The starting design is a nanobody that lies against a helical surface of a PE family protein from Amycolatopsis.

Target: MNASAPDDVRALLARLHTQLRLLIPALTITEGGRQAEVLLARLRESTNEAARTLSAVEPIVLAAIEEALRHAVAREHDEARTELLNAYHRLSVLIHREPRREEAAHERTRRWSISDTHPRADTG

Starting binder: EVQLVESGGGLVQTGDSLRLSCAASGSISSVPSWAWFRQAPGKQRELVARVGTIFGPQYADFAKVRFTISRDTAKQTVYLQMSSLRPEDTAVYYCAVFPSSLDYWGQGTQVTVSS

A model of the two together, with the target as the first chain:
């Protein structure tokens, strides 16, 4: 599915969302087992590959993942989990804001950094 | 409350260099991610460069060779060194800070590159 940049971005966000959904409960396990370490390595690799795109589209998510990885290296799993939850919740909002299957009528993600009440205006 | 103040923009000639600065006023309790974005008239805002805490700096393709992002954590300041400027670099440049729960944007500084 190499259609357009928006479709590629949507697929990227969905993959990261799935990785976060699996990792967060794995970090709750006291033993910090191999599953959590595998999922952390996978998240690090996926995020590194996507860092430029995330910086352009969802820099808050990238920042949250970076903080989580920094905490995980320091074995601060509760703090890492908090940042992963921040990233997960932001991705959930973005994914649910996308139009159903129709790219359609109101492209809120492309304009939603503008204003909450003023549609499409780029005035501050 | 945090405010970002950009400076260093202006009118320059093709081939010139400029250094943009962005200072945060107020207390930032964690080490944030910093970024520069730009928006030319009639175009969408686009990433120029970002510096985070884990991954190295990210640059847009147009910026990889000619621009350098750097930061001074003690001064709560981020810089964008721009070299070999071209007319297509004409835009309002915005700095941004992305703490995990908040995002802050500056008001922008105009860069105009004449032929």
């Amino acid at each position: 599915m190499n259609a357009s940049a928006p479709d590629d971005v949507r697929a990227l966000l969905a993959r990261l969302h799935t990785q976060l959904r699996l990792l967060i409960p794995a970090l709750t396990i006291t033993e910090g087992g191999r599953q959590a370490e595998v999922l952390l390595a996978r998240l690090r690799e996926s995020t590194n590959e996507a860092a430029r795109t995330l910086s352009a589209v969802e820099p808050i998510v990238l920042a949250a993942i970076e903080e989580a990885l920094r905490h995980a290296v320091a074995r601060e799993h509760d703090e890492a989990r908090t940042e992963l939850l921040n990233a997960y919740h932001r991705l959930s909002v973005l994914i649910h804001r996308e139009p159903r299957r129709e790219e359609a009528a109101h492209e809120r993600t492309r304009r939603w950094s503008i204003s909450d009440t003023h549609p499409r205006a780029d005035t501050g | 409350e945090v405010q970002l103040v950009e400076s260093g923009g202006g009118l320059v000639q093709t081939g010139d260099s400029l250094r943009l600065s962005c200072a945060a006023s107020g207390s930032i309790s964690s080490v944030p991610s910093w970024a520069w974005f730009r928006q030319a008239p009639g175009k969408q805002r686009e990433l120029v460069a970002r510096v985070g805490t884990i991954f190295g700096p990210q640059y847009a393709d147009f910026a990889k060779v000619r621009f350098t992002i750097s930061r001074d954590t003690a001064k709560q300041t981020v810089y964008l060194q721009m070299s070999s400027l071209r007319p297509e670099d004409t835009a309002v440049y915005y700095c941004a800070v992305f703490p995990s729960s908040l995002d802050y944007w500056g008001q922008g500084t105009q860069v105009t590159v004449s032929s």

All structures and binding effects described here come from computation, and none from the laboratory. Residues are numbered sequentially along each chain, without antibody numbering.

The binder gathers around the target's Glu66, which forms a salt bridge with Arg50 and hydrogen bonds with Ser33 and the backbone of Ile54 and Phe55. In CDR2, Phe55 rests among target Arg44, Thr47, Asn48, Leu62 and Leu69, while Gln58 lies against target Ala51 and Arg52. In CDR3, Phe98 covers target Pro59 and Ile60, and Ser100 hydrogen-bonds to target Glu83. Each mutant is built on and compared with the incumbent, the best design so far.

S33N with S100T leaves predicted affinity about unchanged. In CDR1, Asn33 keeps the bond to target Glu66 and reaches Ala63. Thr100 keeps the bond to target Glu83 and adds contacts with Glu67 and Asn86. However, the pose shifts and binder Gln58 loses a hydrogen bond to target Ser55, perhaps cancelling the gains. The incumbent stays.

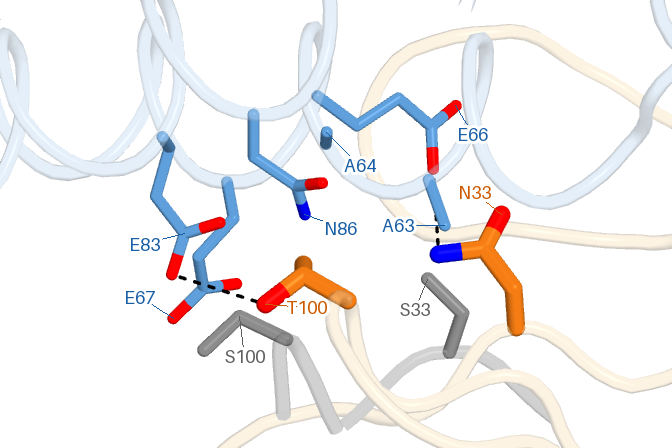
S33N and S100T near target Glu66 and Glu83, with old side chains gray, new ones orange and target residues blue. Here and below, any dashes link polar atoms that lie close in one sampled model; the text follows the consensus of the predictions, so the two can differ.

When T53S and I54V are introduced, the modelled complex is tighter. Thr53 only grazed the target, whereas Ser53 adds a backbone hydrogen bond to target Glu66. Val54 preserves its predecessor's contacts and also meets target Arg70. Trimming both side chains may let CDR2 settle closer. This mutant becomes the incumbent.

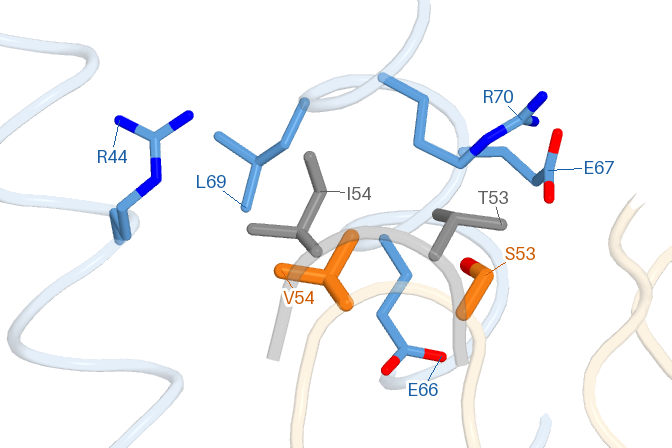
T53S and I54V beside target Glu66, Leu69 and Arg70.

The mutant with F55Y and Y59V is predicted to bind far worse and is dropped. No reliable pose emerges, so only the old contacts offer clues. Binder Tyr59 scarcely reached target Arg52, but Phe55 was closely surrounded, and its partly nonpolar niche may accommodate a hydroxyl poorly.

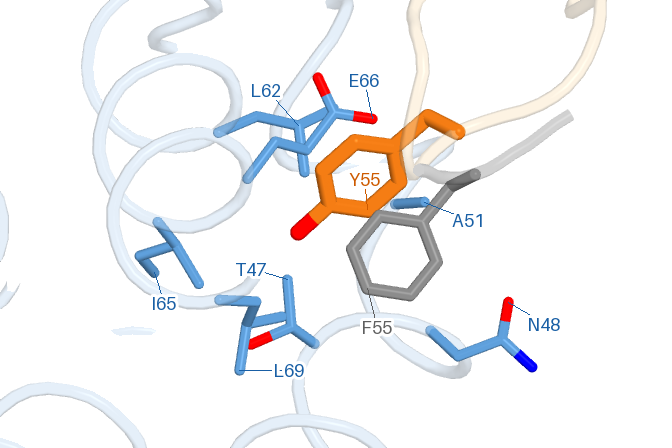
F55Y laid onto the earlier pose, among target Thr47, Asn48, Leu62 and Leu69.

With S33K, V54N and P99Y, the binder is expected to fall far behind the incumbent, which stays. The model cannot place it with confidence. Ser33 and Pro99 had little clearance to judge by their faint contacts with target Ala63, so larger replacements may crowd the helix. Asn54 also gives up the nonpolar surface that valine laid against target Glu66 and Arg70.

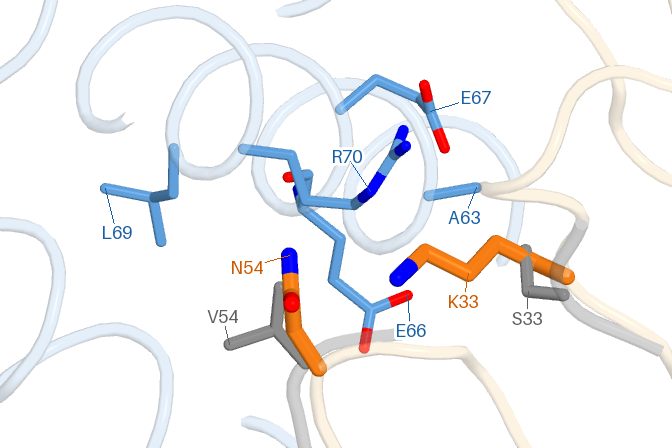
V54N and S33K laid onto the earlier pose, near target Ala63, Glu66 and Arg70.

Q58E with F98V sharply lowers predicted affinity, leaves the pose uncertain and is discarded. Glutamate might seem a natural partner for target Arg52, but it also brings a charge beside Ala51. Valine, meanwhile, is probably too short to cover target Pro59, Ile60 and Ala63 as Phe98 did.

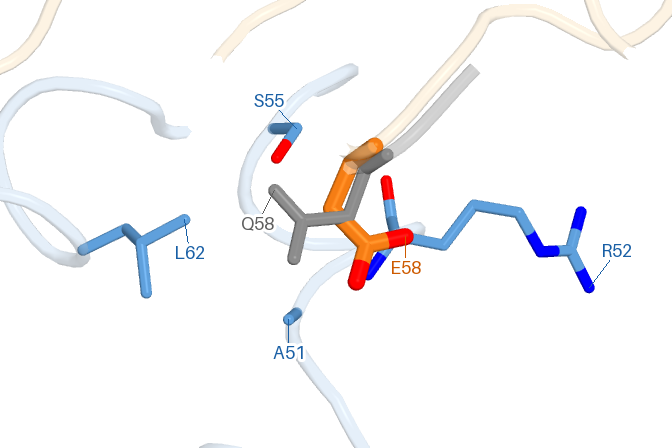
Q58E near target Ala51, Arg52 and Ser55.

When V31D and F55N are introduced, the computed complex is much weaker, with no dependable pose, and neither edit is kept. In CDR1, Val31 only brushed target Glu67 and Arg70. The likelier cost is at binder position 55, where a small amide cannot replace a ring spanning target Thr47, Leu62 and Leu69.

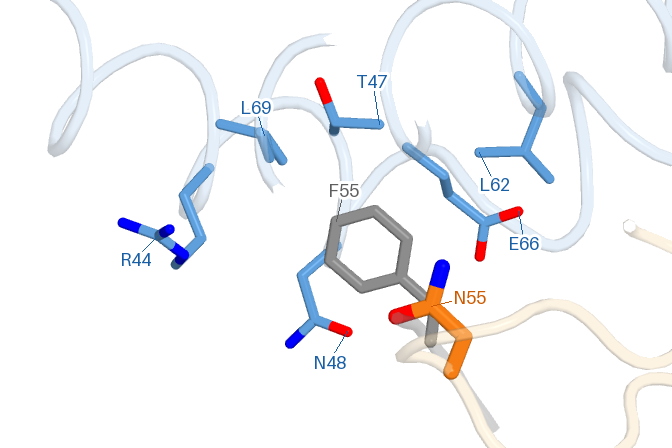
F55N laid onto the earlier pose, among target Thr47, Leu62 and Leu69.

For the mutant with F55Y and D103H, predicted binding is far worse and the placement unresolved, so the incumbent stands. Asp103 in CDR3 made only glancing contact with target residues 117 to 119. Tyr55 has now fared badly with two different partners, which casts suspicion on its hydroxyl without isolating it.

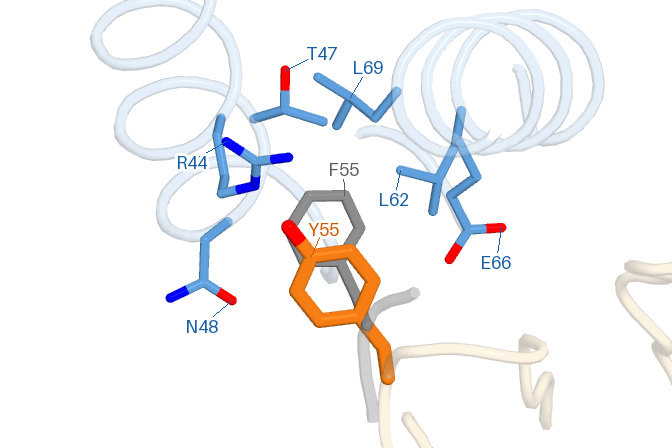
F55Y laid onto the earlier pose, near target Arg44, Asn48 and Leu62.

Carrying Q58F, F98W and P99K, the binder is predicted to underperform the incumbent and is set aside. Phe58 and Trp98 touch the same target residues as their predecessors, so the added bulk finds no new partners. Lys99 makes no lasting contact, and removing proline may loosen CDR3, but the contacts do not settle the cause.

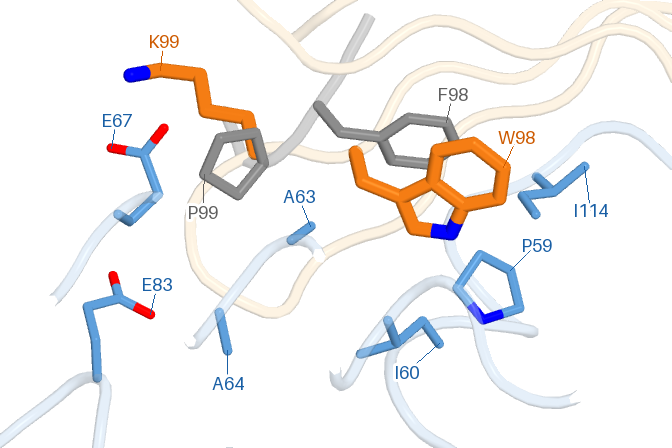
F98W and P99K near target Pro59, Ile60 and Glu67.

Together, V31T, G56P and Q58I raise predicted affinity. Threonine, similar in shape to valine, turns a faint touch into hydrogen bonds with target Glu67 and Arg70, although binder Val54 loses contact with Arg70. Ile58 offers target Ala51 and Arg52 a nonpolar surface in place of an amide. Pro56, like the glycine before it, stays off the target and may stiffen CDR2. All three enter the incumbent.

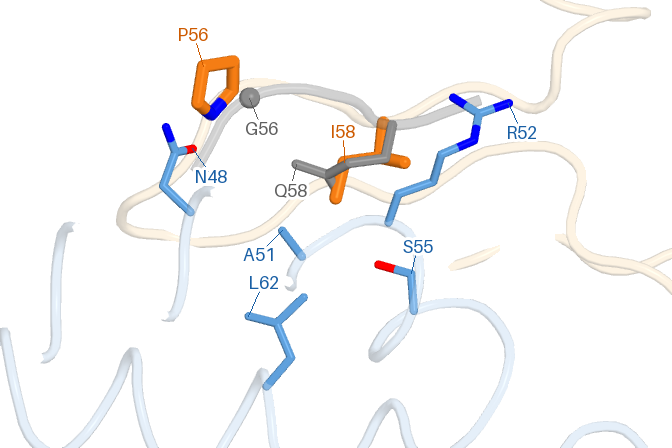
Q58I and G56P near target Ala51, Arg52 and Ser55.

When S33N and L102V are introduced, the modelled complex is weaker. Asn33 gains contact with target Ala63 and a hydrogen bond to Glu66, and binder Ser100 gains a backbone bond to target Asn86. Val102 skims target Ile60, as leucine did. These contacts do not explain the decline, and the mutant is dropped.

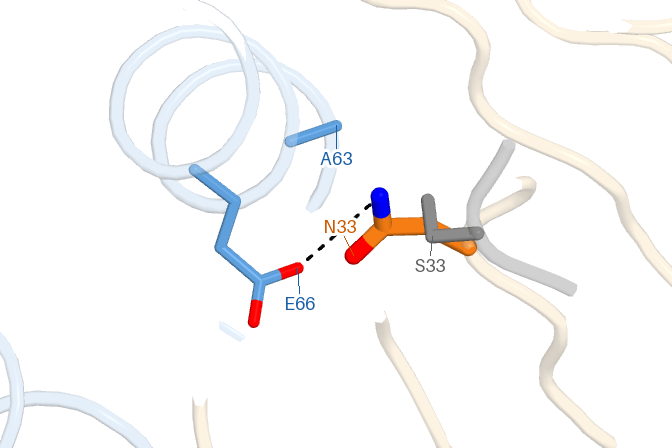
S33N beside target Ala63 and Glu66.

The mutant with S100R and S101G is predicted to bind better and takes over as incumbent. The contacts do not show why. Arg100 gives up serine's hydrogen bond to target Glu83, and Gly101 gives up contacts with target Asn86 and Arg90. Longer-range attraction to the acidic surface could help, as could glycine's backbone freedom.

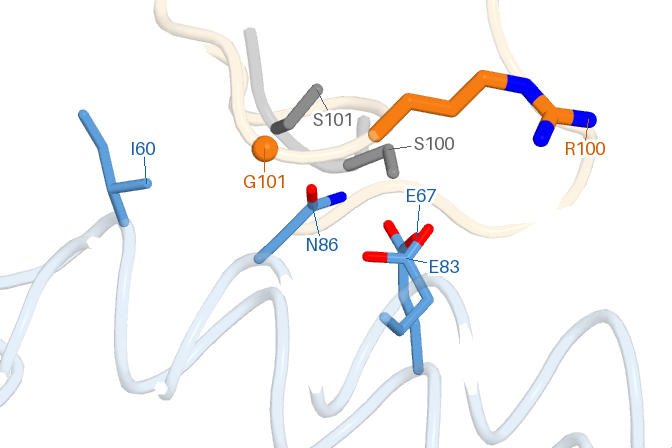
S100R and S101G near target Glu67, Glu83 and Asn86.

With T31I and G52R, the binder is expected to trail the incumbent by a wide margin, and both edits are discarded. Ile31 loses threonine's hydrogen bond to target Arg70. Arg52 in the binder's CDR2 forms a salt bridge with target Glu66, but the pose shifts and binder Ser53 and Val54 lose their backbone bonds to that glutamate. The new bridge appears to displace a better arrangement.

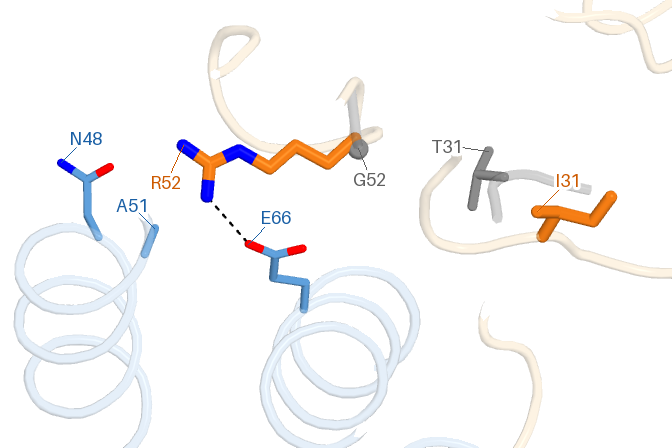
G52R and T31I, with the old binder laid onto the new pose, shown with target Asn48, Ala51 and Glu66.

G52N, S53R and V54E together cut predicted affinity steeply, yield no credible pose and are not kept. They rebuild the turn whose backbone holds target Glu66. Asn52 adds bulk where there was no side chain, and Glu54 brings a negative charge next to that carboxylate, so crowding and repulsion are both plausible.

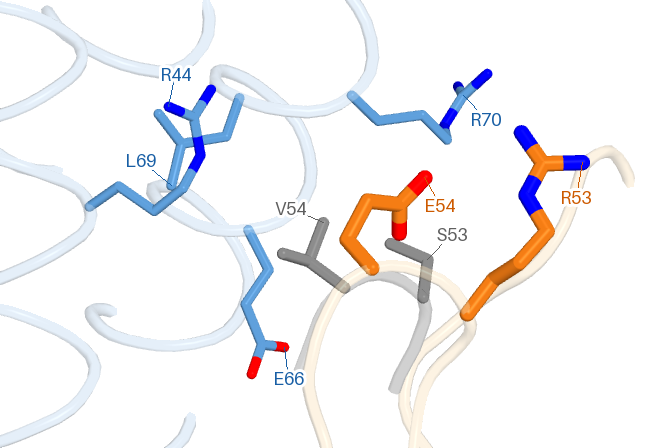
V54E and S53R near target Glu66, Leu69 and Arg70.

When G52Q, S53H and R100T are introduced, the computed complex is far weaker and its geometry uncertain, leaving the incumbent in place. Arg100 had little direct contact to lose, and threonine there was tolerated earlier. Suspicion falls instead on enlarging binder Gly52 and Ser53 beside target Glu66.

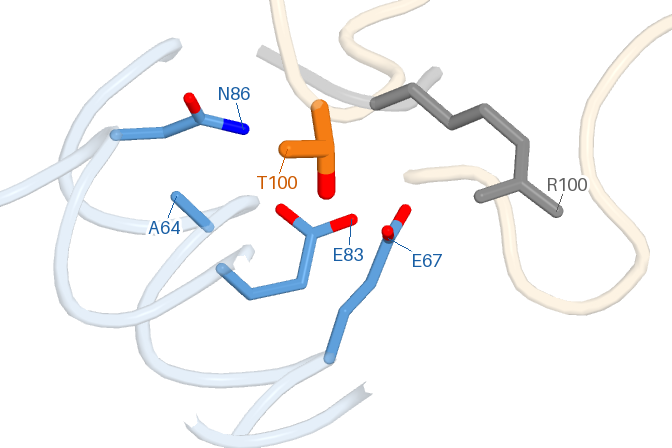
R100T laid onto the earlier pose, near target Glu67, Glu83 and Asn86.

For the mutant with S33A, P99Q and R100H, predicted binding is better. Where arginine hovered, His100 hydrogen-bonds to target Glu83 and makes backbone bonds with Glu67 and Asn86. Gln99 merely brushes target Glu67. Ala33 surrenders a hydrogen bond to target Glu66, and binder Thr31 loses one to target Arg70, but the firmer CDR3 attachment may outweigh both. This mutant becomes the incumbent.

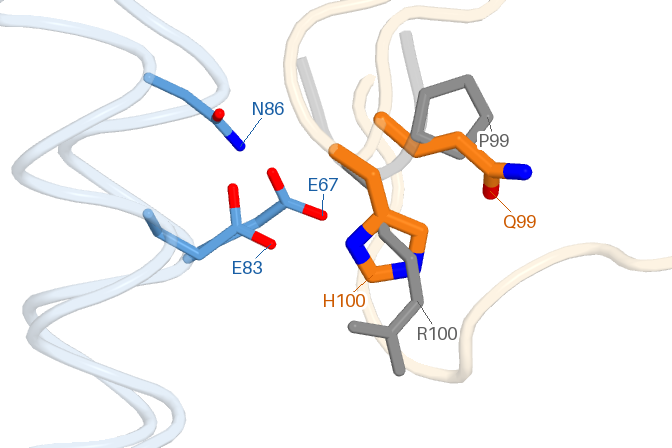
R100H and P99Q, with the old binder laid onto the new pose, near target Glu67, Glu83 and Asn86.

Carrying G52V, F55Y and D103N, the binder is predicted to fall far short of the incumbent, has no settled pose and is dropped. Valine adds a branched side chain close to target Glu66, and Tyr55 again alters the most extensively engaged ring. Binder Asp103 had been touching target Ile60. The three effects cannot be separated.

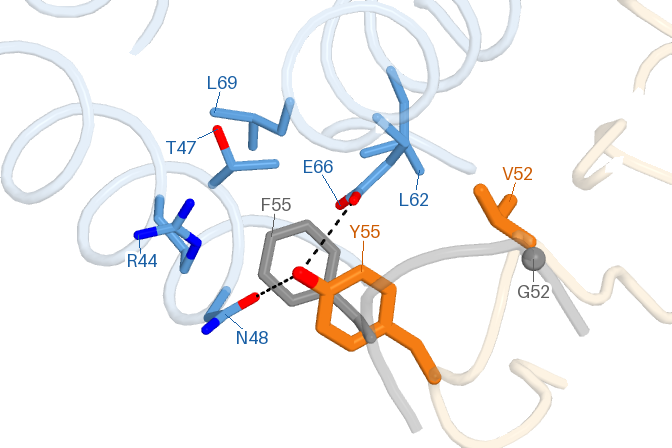
F55Y and G52V near target Thr47, Leu62 and Glu66.

F98H with D103N lowers predicted affinity and is not retained. Asn103 still touches target Ile60, but His98 keeps only Pro59 and lets go of Ile60. A smaller, more polar ring probably suits this hydrophobic patch less well, even though binder His100 gains another hydrogen bond to target Glu67.

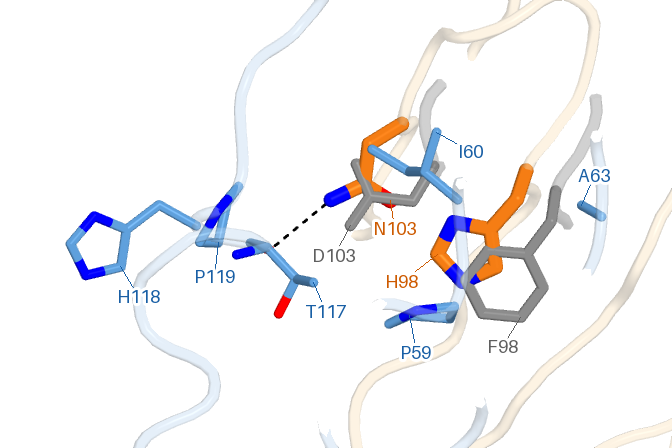
F98H and D103N near target Pro59, Ile60 and His118.

When A33N and F55Y are introduced, the modelled complex is weaker, and the incumbent stays. Asn33 touches target Ala63 without bonding to Glu66. Tyr55 finds a place this time, hydrogen-bonding to the backbone of target Arg44 and Asn48, but the pose shifts and binder Val54 loses target Arg70. Accommodating the hydroxyl may cost more than its bonds return.

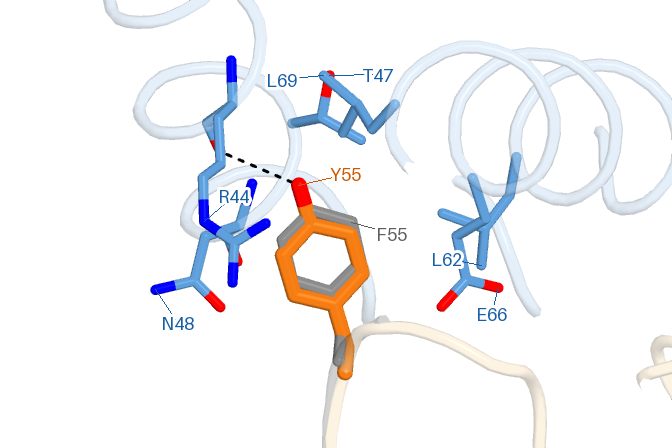
F55Y among target Arg44, Thr47, Asn48 and Leu62.

The best design overall is the one completed by S33A, P99Q and R100H, which also carries V31T, T53S, I54V, G56P, Q58I and S101G. It has a confidently modelled interface and is predicted to bind far better than the start.

Final binder: EVQLVESGGGLVQTGDSLRLSCAASGSISSTPAWAWFRQAPGKQRELVARVGSVFPPIYADFAKVRFTISRDTAKQTVYLQMSSLRPEDTAVYYCAVFQHGLDYWGQGTQVTVSS

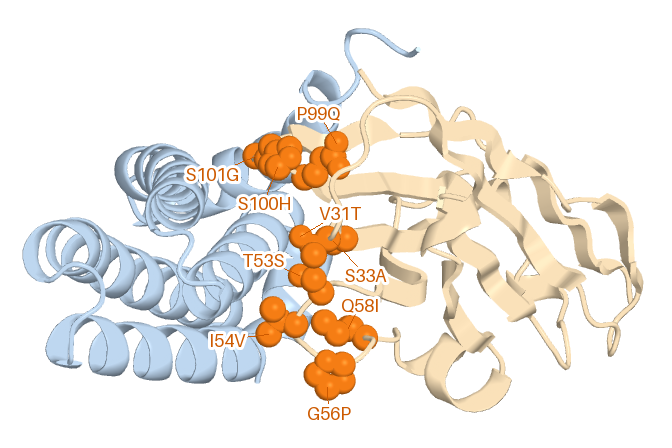
The whole final complex, with the target pale blue, the binder pale orange and side chains that differ from the start as orange spheres.

Against this target, the predictions favor a compact CDR2 turn that holds the target's Glu66 through the backbone of binder residues 53 to 55, supported by the salt bridge from Arg50. That means glycine at 52, serine at 53 and a small hydrophobic residue such as valine at 54. They favor phenylalanine at both 55 and 98, the first against target Thr47 and Leu62 and the second over Pro59 and Ile60. Around this core, they prefer threonine at 31 near target Arg70, a small residue at 33, isoleucine at 58 against target Ala51 and Arg52, and histidine at 100 reaching target Glu83, followed by glycine.

Because edits came in groups, each preference is an inference. Still, every mutant that enlarges binder Gly52, puts a polar residue at 54 or replaces either phenylalanine is predicted to bind worse. The predictions argue against such changes, and against adding a hydrogen bond or salt bridge that disturbs the fit of CDR2.